# A nanobody against an ArsC family protein

The surface covered by this nanobody was a mostly helical patch on an ArsC family protein from Peptostreptococcus anaerobius, where methionines and isoleucines lay among lysines and acidic residues.

Target sequence: MNTLICYKKCTTCKAVEKLMKDQAIDYGIREIDKDNPTKDELKKWKEMSGLDLKRFFNTSGKIYKEMGLSKKLKDIPEDEQFDMLASDGMLVKRPILLLDDSRIFVGPDVKKYLLGELDEDK

Starting nanobody: QVQLVESGGGLVQAGGSLRLSCAASRRDITLFDMAWFRQAPGKEREFVAKINLILGETTYGDSVKGRFTISRDKGKNTVYLQMDSLKPEDTAVYYCAAVGKIQLGNRPEDFDYWGQGTQVTVSS

A model of the two together, with the target as the first chain:
Amino acid sequence: MNTLICYKKCTTCKAVEKLMKDQAIDYGIREIDKDNPTKDELKKWKEMSGLDLKRFFNTSGKIYKEMGLSKKLKDIPEDEQFDMLASDGMLVKRPILLLDDSRIFVGPDVKKYLLGELDEDK
Amino acid sequence: QVQLVESGGGLVQAGGSLRLSCAASRRDITLFDMAWFRQAPGKEREFVAKINLILGETTYGDSVKGRFTISRDKGKNTVYLQMDSLKPEDTAVYYCAAVGKIQLGNRPEDFDYWGQGTQVTVSS
């Protein structure tokens, strides 16, 4: 089961849905603001992706900007960073694409993957 | 479930000081912001001060800025309100409040957990 996690008013998410439909990829929608990621899911996804945890933050979002997280995030222990992400889905980077619970793509990597533009050496 | 317990209220003369404490007695929910509100008889709850428990950043209501200081025990869900240069108009029940996410707002409805309050009375 493929899952696209997104915010319905996000233009990037709408573009990703069109690409998935055009390629006949079956998927379910998970709304990031109504069914936000849990702490356990985020930990699993970070491990699956191999990405730095910062990549899971919506760096253009109001909370991220107003709290100055671009300068402060490295000084916050990783466990507290997971707590922050789990507390408010609007703080989480979208879209997120889960392929059969075995692979994950986050943010701009989702569109790059769908267009065959992502380097997948690993 | 979070229980907040305030202490340190009492009677003090104008110009005096008091230190309030608020401790969270349960740790099954991560708290991100804690705040003090106050309510004088016949008035709405008024924002006093807020502190972010992750970054330590503080915000103050205009009526207390420069006189009150909110602080925290690092690593614990305990906050303090140091109230200096107290005035009779500071007389109120002081409430501790908390929320499990970063809270940019300062309204009572922005907070999920509330203590029962502690009375502060400032005599002239």

Numbering runs sequentially along each chain and follows no antibody scheme. All structures and outcomes came from computation, and none was measured in an experiment. Each round tested one binder mutation against the baseline, the best design up to that point.

## Round 1: T30V

The T30V mutation was predicted to help binding. In CDR1, both Thr30 and its replacement rested against target Asp83, while binder Ile54 lost its contact with target Glu80. Valine has a methyl where threonine has a hydroxyl, so a nonpolar group may have suited this spot, although the contacts did not show why. T30V entered the baseline.

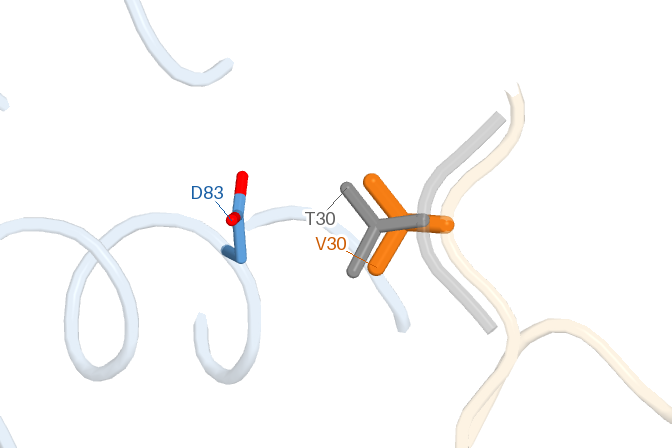
T30V beside target Asp83, with the old side chain in gray, the new one in orange and the target in blue. Here and below, any dashes link polar atoms that lie close in one sampled model; the description keeps to bonds found in a majority of the models.

## Round 2: L104D

With L104D, the binder was expected to bind far more weakly than the baseline. Leu104 in CDR3 had lain across target Lys62, Ile63, Glu66 and Met67, and the variant could not be placed with confidence. Aspartate probably sacrificed nonpolar packing while bringing a negative charge close to Glu66. Leucine stayed.

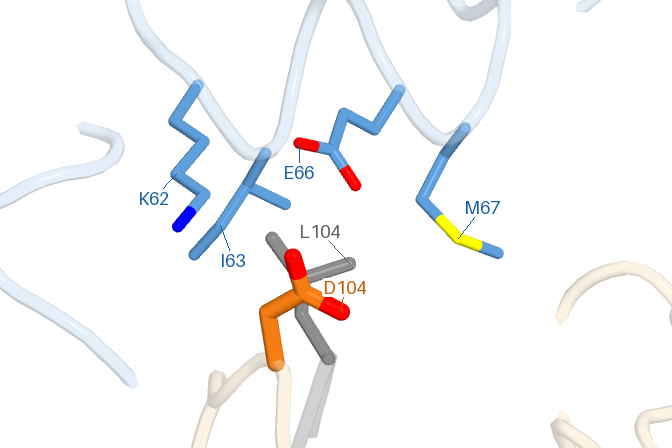
L104D laid onto the earlier design's pose, with target Lys62, Ile63, Glu66 and Met67.

## Round 3: E57D

Variant E57D showed essentially no change in predicted affinity. Glu57 in CDR2 had touched target Met67 and formed a salt bridge with target Lys72. The shorter aspartate kept only the bridge, while binder Ile54 regained target Glu80. Either acid apparently reached the lysine, and the baseline retained glutamate.

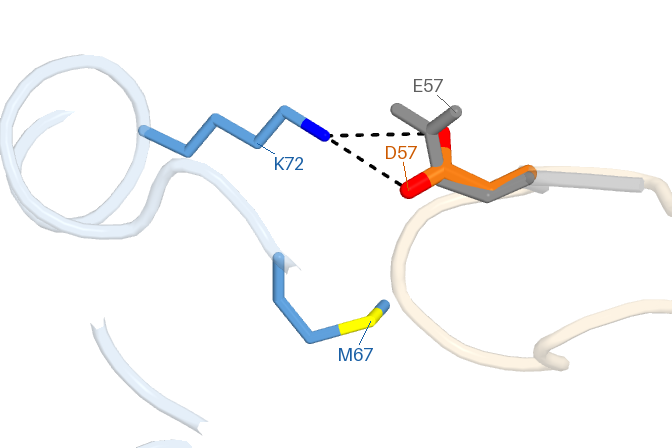
E57D with target Met67 and Lys72.

## Round 4: I102W

Relative to the baseline, I102W made the nanobody a far poorer binder in the prediction. Ile102 in CDR3 had sat against target Ile63 and Met67, whereas tryptophan yielded no reliable pose. Its large double ring may have been more than this hydrophobic site could accommodate. The mutation was dropped.

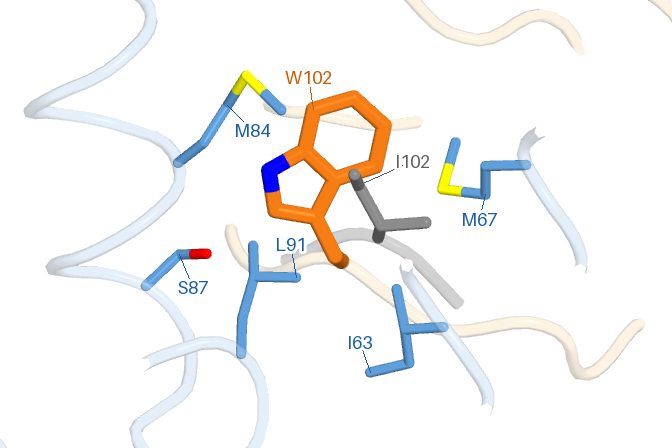
I102W among target Ile63, Met67, Met84, Ser87 and Leu91.

## Round 5: F32M

The F32M mutation greatly helped modelled binding. Met32 in CDR1 met the same target residues as phenylalanine had: Asp83, Met84 and Ser87. Elsewhere, binder Ile54 gained target Glu80, binder Leu55 reached target Leu69, and Lys74 of the nanobody framework formed a salt bridge with Glu80.

A flexible chain in place of a rigid ring may have let the neighbouring loops settle closer, so that the benefit spread beyond the mutated residue. The baseline became T30V/F32M.

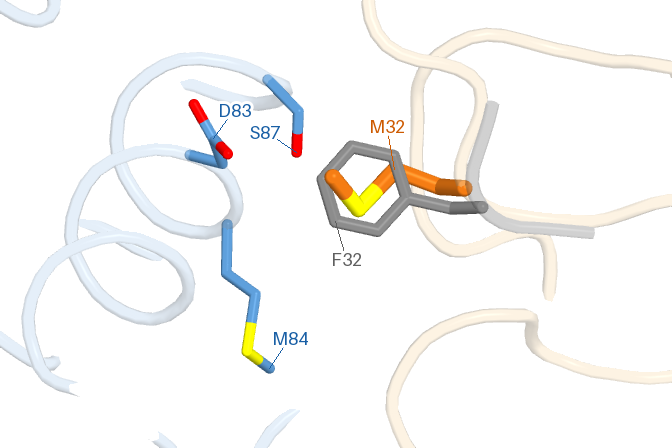
F32M with target Asp83, Met84 and Ser87.

## Round 6: K101T

The K101T binder was computed to bind much more weakly than the baseline. Lys101 in CDR3 had lain along target Ser87 and the loop residue Asp88, but threonine only grazed Ser87. Lost reach was a likely cause, perhaps with the loss of positive charge near Asp88, though no salt bridge had been seen there. Lysine was kept.

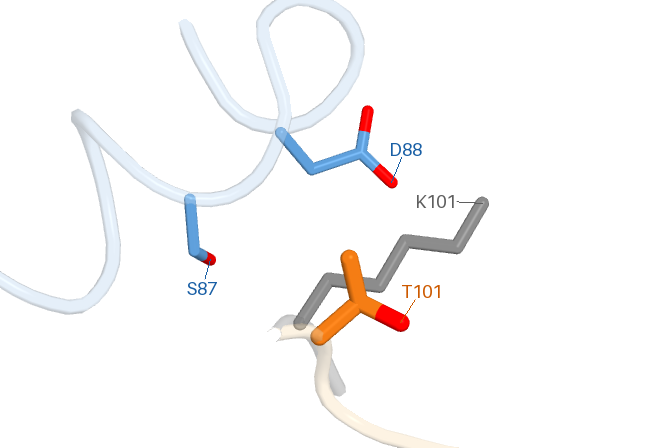
K101T with target Ser87 and Asp88.

## Round 7: I102Y

Variant I102Y brought a large loss in predicted affinity. Where binder Ile102 had contacted target Ile63 and Met67, tyrosine left the placement of the nanobody uncertain. Its ring, its polar hydroxyl or both could have suited these nonpolar neighbours poorly, and this round alone could not separate the possibilities. The baseline stood.

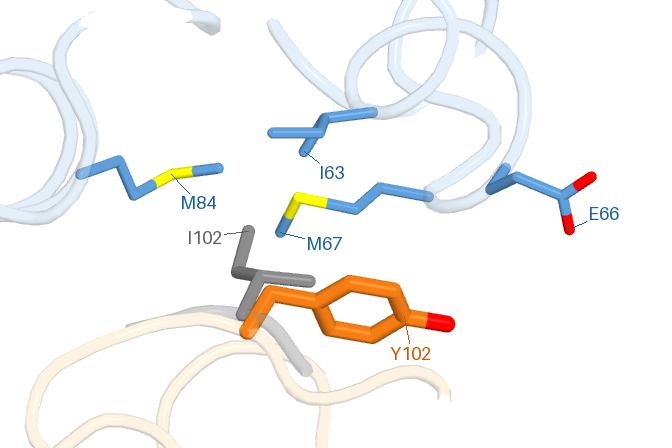
I102Y with target Ile63, Glu66, Met67 and Met84.

## Round 8: I102F

Compared with the baseline, I102F gave a roughly equivalent predicted binder. Phe102 kept target Ile63 and Met67 and added Met84. Meanwhile, binder Asn52 and Glu57 lost Met67, and binder Leu55 lost target Leu69, so gains and losses may have cancelled.

An aromatic ring was therefore tolerated, which pointed to tyrosine's hydroxyl and tryptophan's extra bulk or ring NH as the earlier problems. Isoleucine remained.

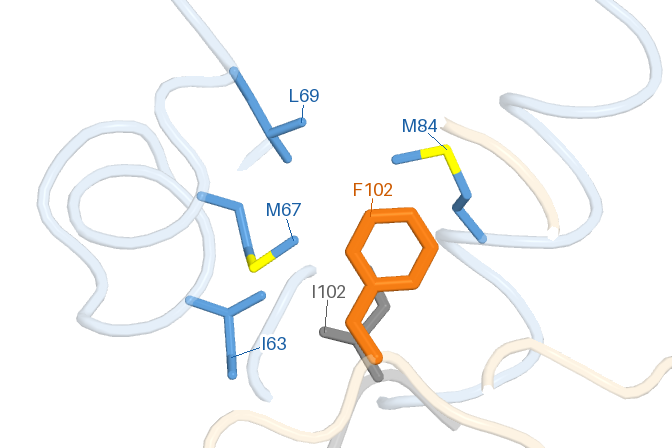
I102F with target Ile63, Met67, Leu69 and Met84.

## Round 9: L104F

The L104F mutation hurt predicted binding. Phenylalanine preserved leucine's contacts with target Ile63, Glu66 and Met67 but missed Lys62. In CDR2, Ile54, Leu55 and Glu57 lost target Glu80, Leu69 and Met67, respectively. Nonpolar character alone seemed insufficient, and the flat ring may have shifted the binder. Leucine was retained.

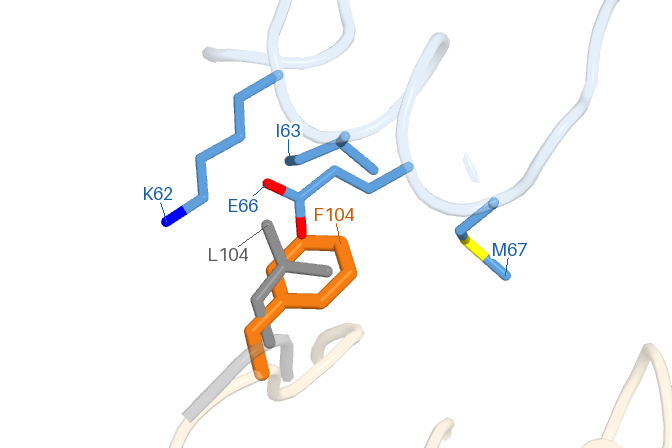
L104F with target Lys62, Ile63, Glu66 and Met67.

## Round 10: G100D

With G100D, the binder was expected to bind more weakly than the baseline. Both glycine and aspartate at this CDR3 position only brushed target Ser87, although binder Glu57 lost target Met67. The local contacts explained little. Glycine permits backbone shapes that other residues disfavor, and the loop may have relied on that freedom. The mutation was discarded.

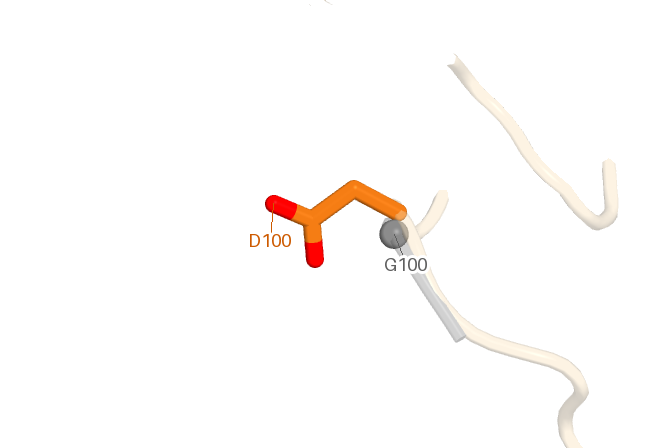
G100D, with no target residue close enough to be drawn.

## Round 11: M32V

Variant M32V showed a loss in computed affinity. Of methionine's target partners, Asp83, Met84 and Ser87, valine reached only Ser87. Binder Ile54 traded target Ile76 for Asp83, while binder Leu55 and Glu57 gained packing against target Met84 and Lys72, respectively. Binder Val30 lost Asp83, and binder Asn52 lost target Met67. The branched valine was probably too short to span methionine's site, and Met32 stayed.

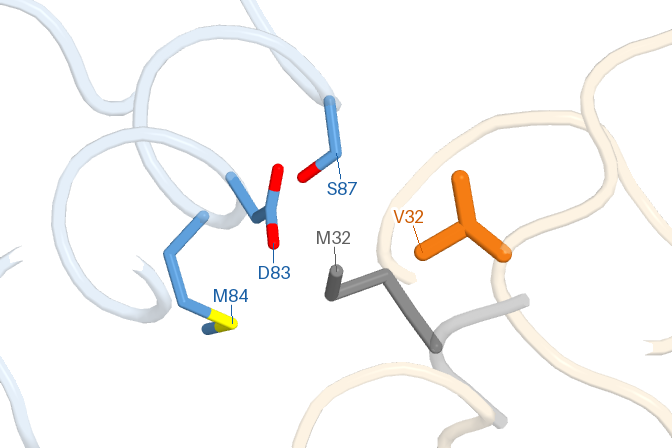
M32V with target Asp83, Met84 and Ser87.

## Round 12: L55S

Relative to the baseline, L55S produced a much poorer modelled binder. Leu55 in CDR2 had nestled among target Met67, Leu69, Lys72 and Ile76, whereas serine made only glancing contact with Met67 and Lys72. A small polar side chain presumably left this largely nonpolar surface uncovered. Leucine was kept.

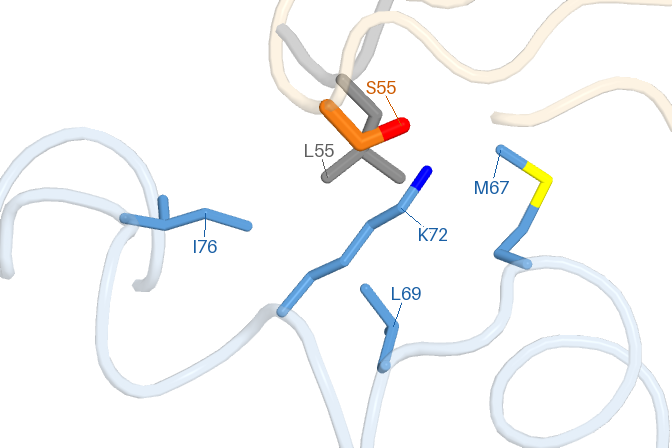
L55S with target Met67, Leu69, Lys72 and Ile76.

## Round 13: N52F

The N52F mutation was predicted to improve binding. Asn52 in CDR2 had touched only target Met67, while phenylalanine spanned Met67 and Met84. Aromatic rings pack well against methionine, which may have outweighed the contacts given up: binder Leu55 and Glu57 both lost Met67, and Leu55 also lost target Leu69. The baseline became T30V/F32M/N52F.

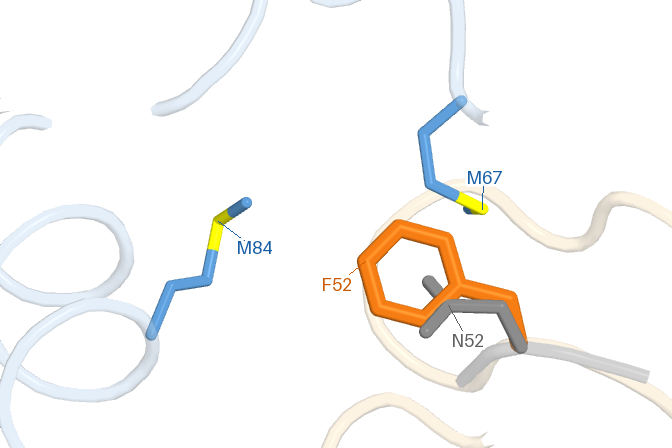
N52F with target Met67 and Met84.

## Round 14: G100Y

The G100Y binder was computed to bind less strongly than the baseline. Tyrosine, like glycine, scarcely reached target Ser87, so the contacts offered no explanation. Two very different replacements had now fared worse, consistent with CDR3 needing glycine's flexibility or small size. Gly100 remained.

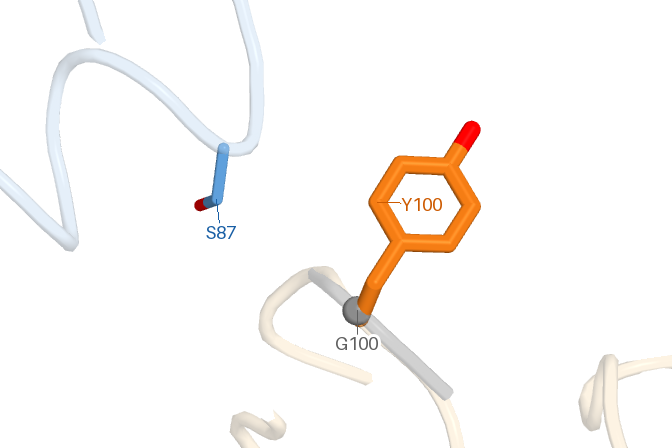
G100Y with target Ser87.

## Round 15: K101Y

Variant K101Y suffered a large loss in modelled affinity. Tyrosine held on to target Ser87 but not Asp88, and binder Leu104 lost target Lys62 and Met67. Both threonine and tyrosine had removed the positive charge and the Asp88 contact, suggesting that bulk could not substitute for a long, basic side chain. Lys101 stayed.

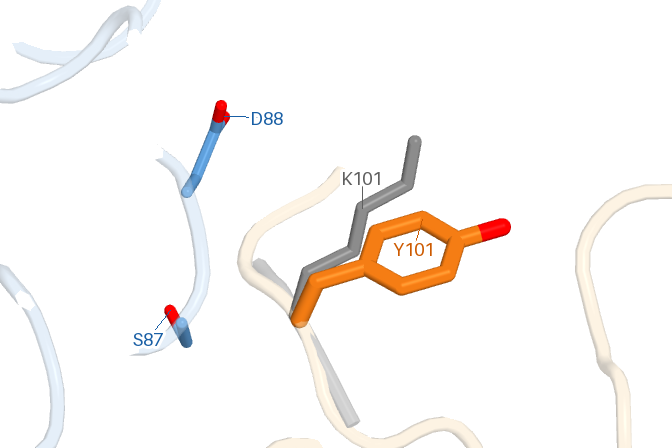
K101Y with target Ser87 and Asp88.

## Round 16: I54E

Against the baseline, I54E made the nanobody a far poorer predicted binder. Ile54 in CDR2 had leaned on target Ile76, Glu80 and Met84, and the variant gave no trustworthy pose. Glutamate would have put a charge on nonpolar surface near the target's acidic Glu80 and Asp83, a plausible source of repulsion. The mutation was rejected.

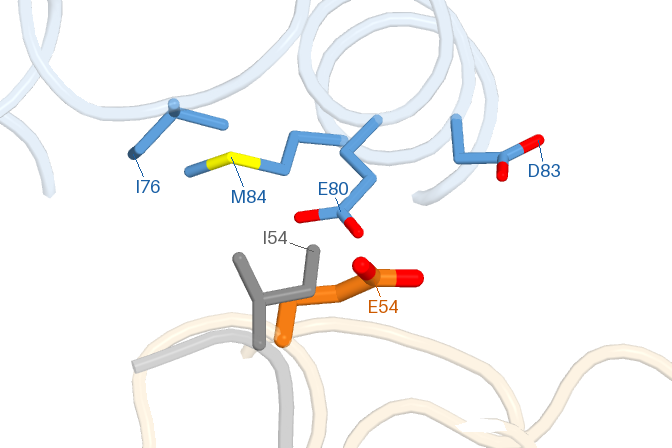
I54E with target Ile76, Glu80, Asp83 and Met84.

## Round 17: E57D

On the current baseline, E57D was about neutral for predicted binding. Binder Glu57 had both packed against target Lys72 and formed a salt bridge with it, and aspartate kept just the bridge. As in round 3, the charge pair survived shortening, which probably explained the tolerance. Glutamate was retained.

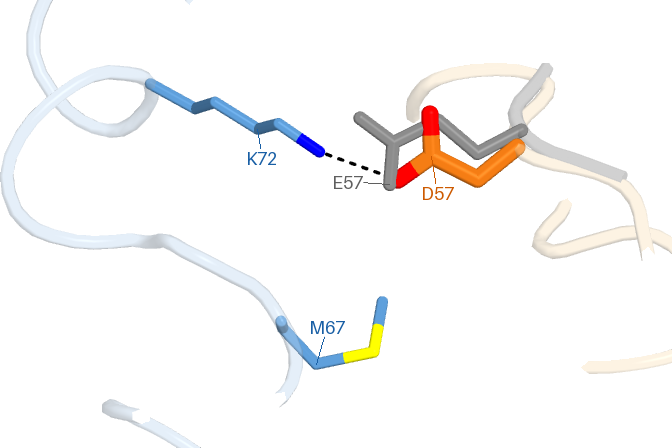
E57D beside target Met67 and Lys72.

## The resulting design: T30V/F32M/N52F

The best design overall carried T30V/F32M/N52F. It had a confidently modelled interface and was predicted to bind far better than the starting nanobody.

Final sequence: QVQLVESGGGLVQAGGSLRLSCAASRRDIVLMDMAWFRQAPGKEREFVAKIFLILGETTYGDSVKGRFTISRDKGKNTVYLQMDSLKPEDTAVYYCAAVGKIQLGNRPEDFDYWGQGTQVTVSS

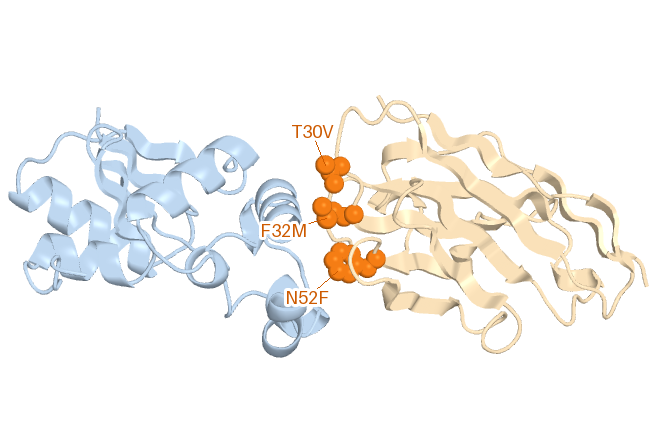
The whole final complex, with the target in pale blue, the binder in pale orange and the side chains that differ from the start as orange spheres.

## What the predictions favored

The predictions favored well-fitted nonpolar side chains over target Ile63, Met67, Ile76 and Met84. On the binder, that meant flexible Met32 in preference to phenylalanine or valine, aromatic Phe52 across the two methionines, and aliphatic Ile54, Leu55 and Leu104. Position 102 accepted isoleucine or phenylalanine, and valine was preferred to threonine at position 30.

Around this core, the favored design had complementary charges: glutamate or aspartate at binder position 57 for target Lys72, and binder Lys101 beside target Asp88. Framework Lys74 also paired with target Glu80, though it was never mutated to test its contribution.

The predictions argued most strongly against acids at binder positions 54 and 104, serine at 55, tyrosine or tryptophan at 102, and threonine or tyrosine at 101. They also disfavored phenylalanine at 104 and both replacements of Gly100, even though that glycine hardly met the target.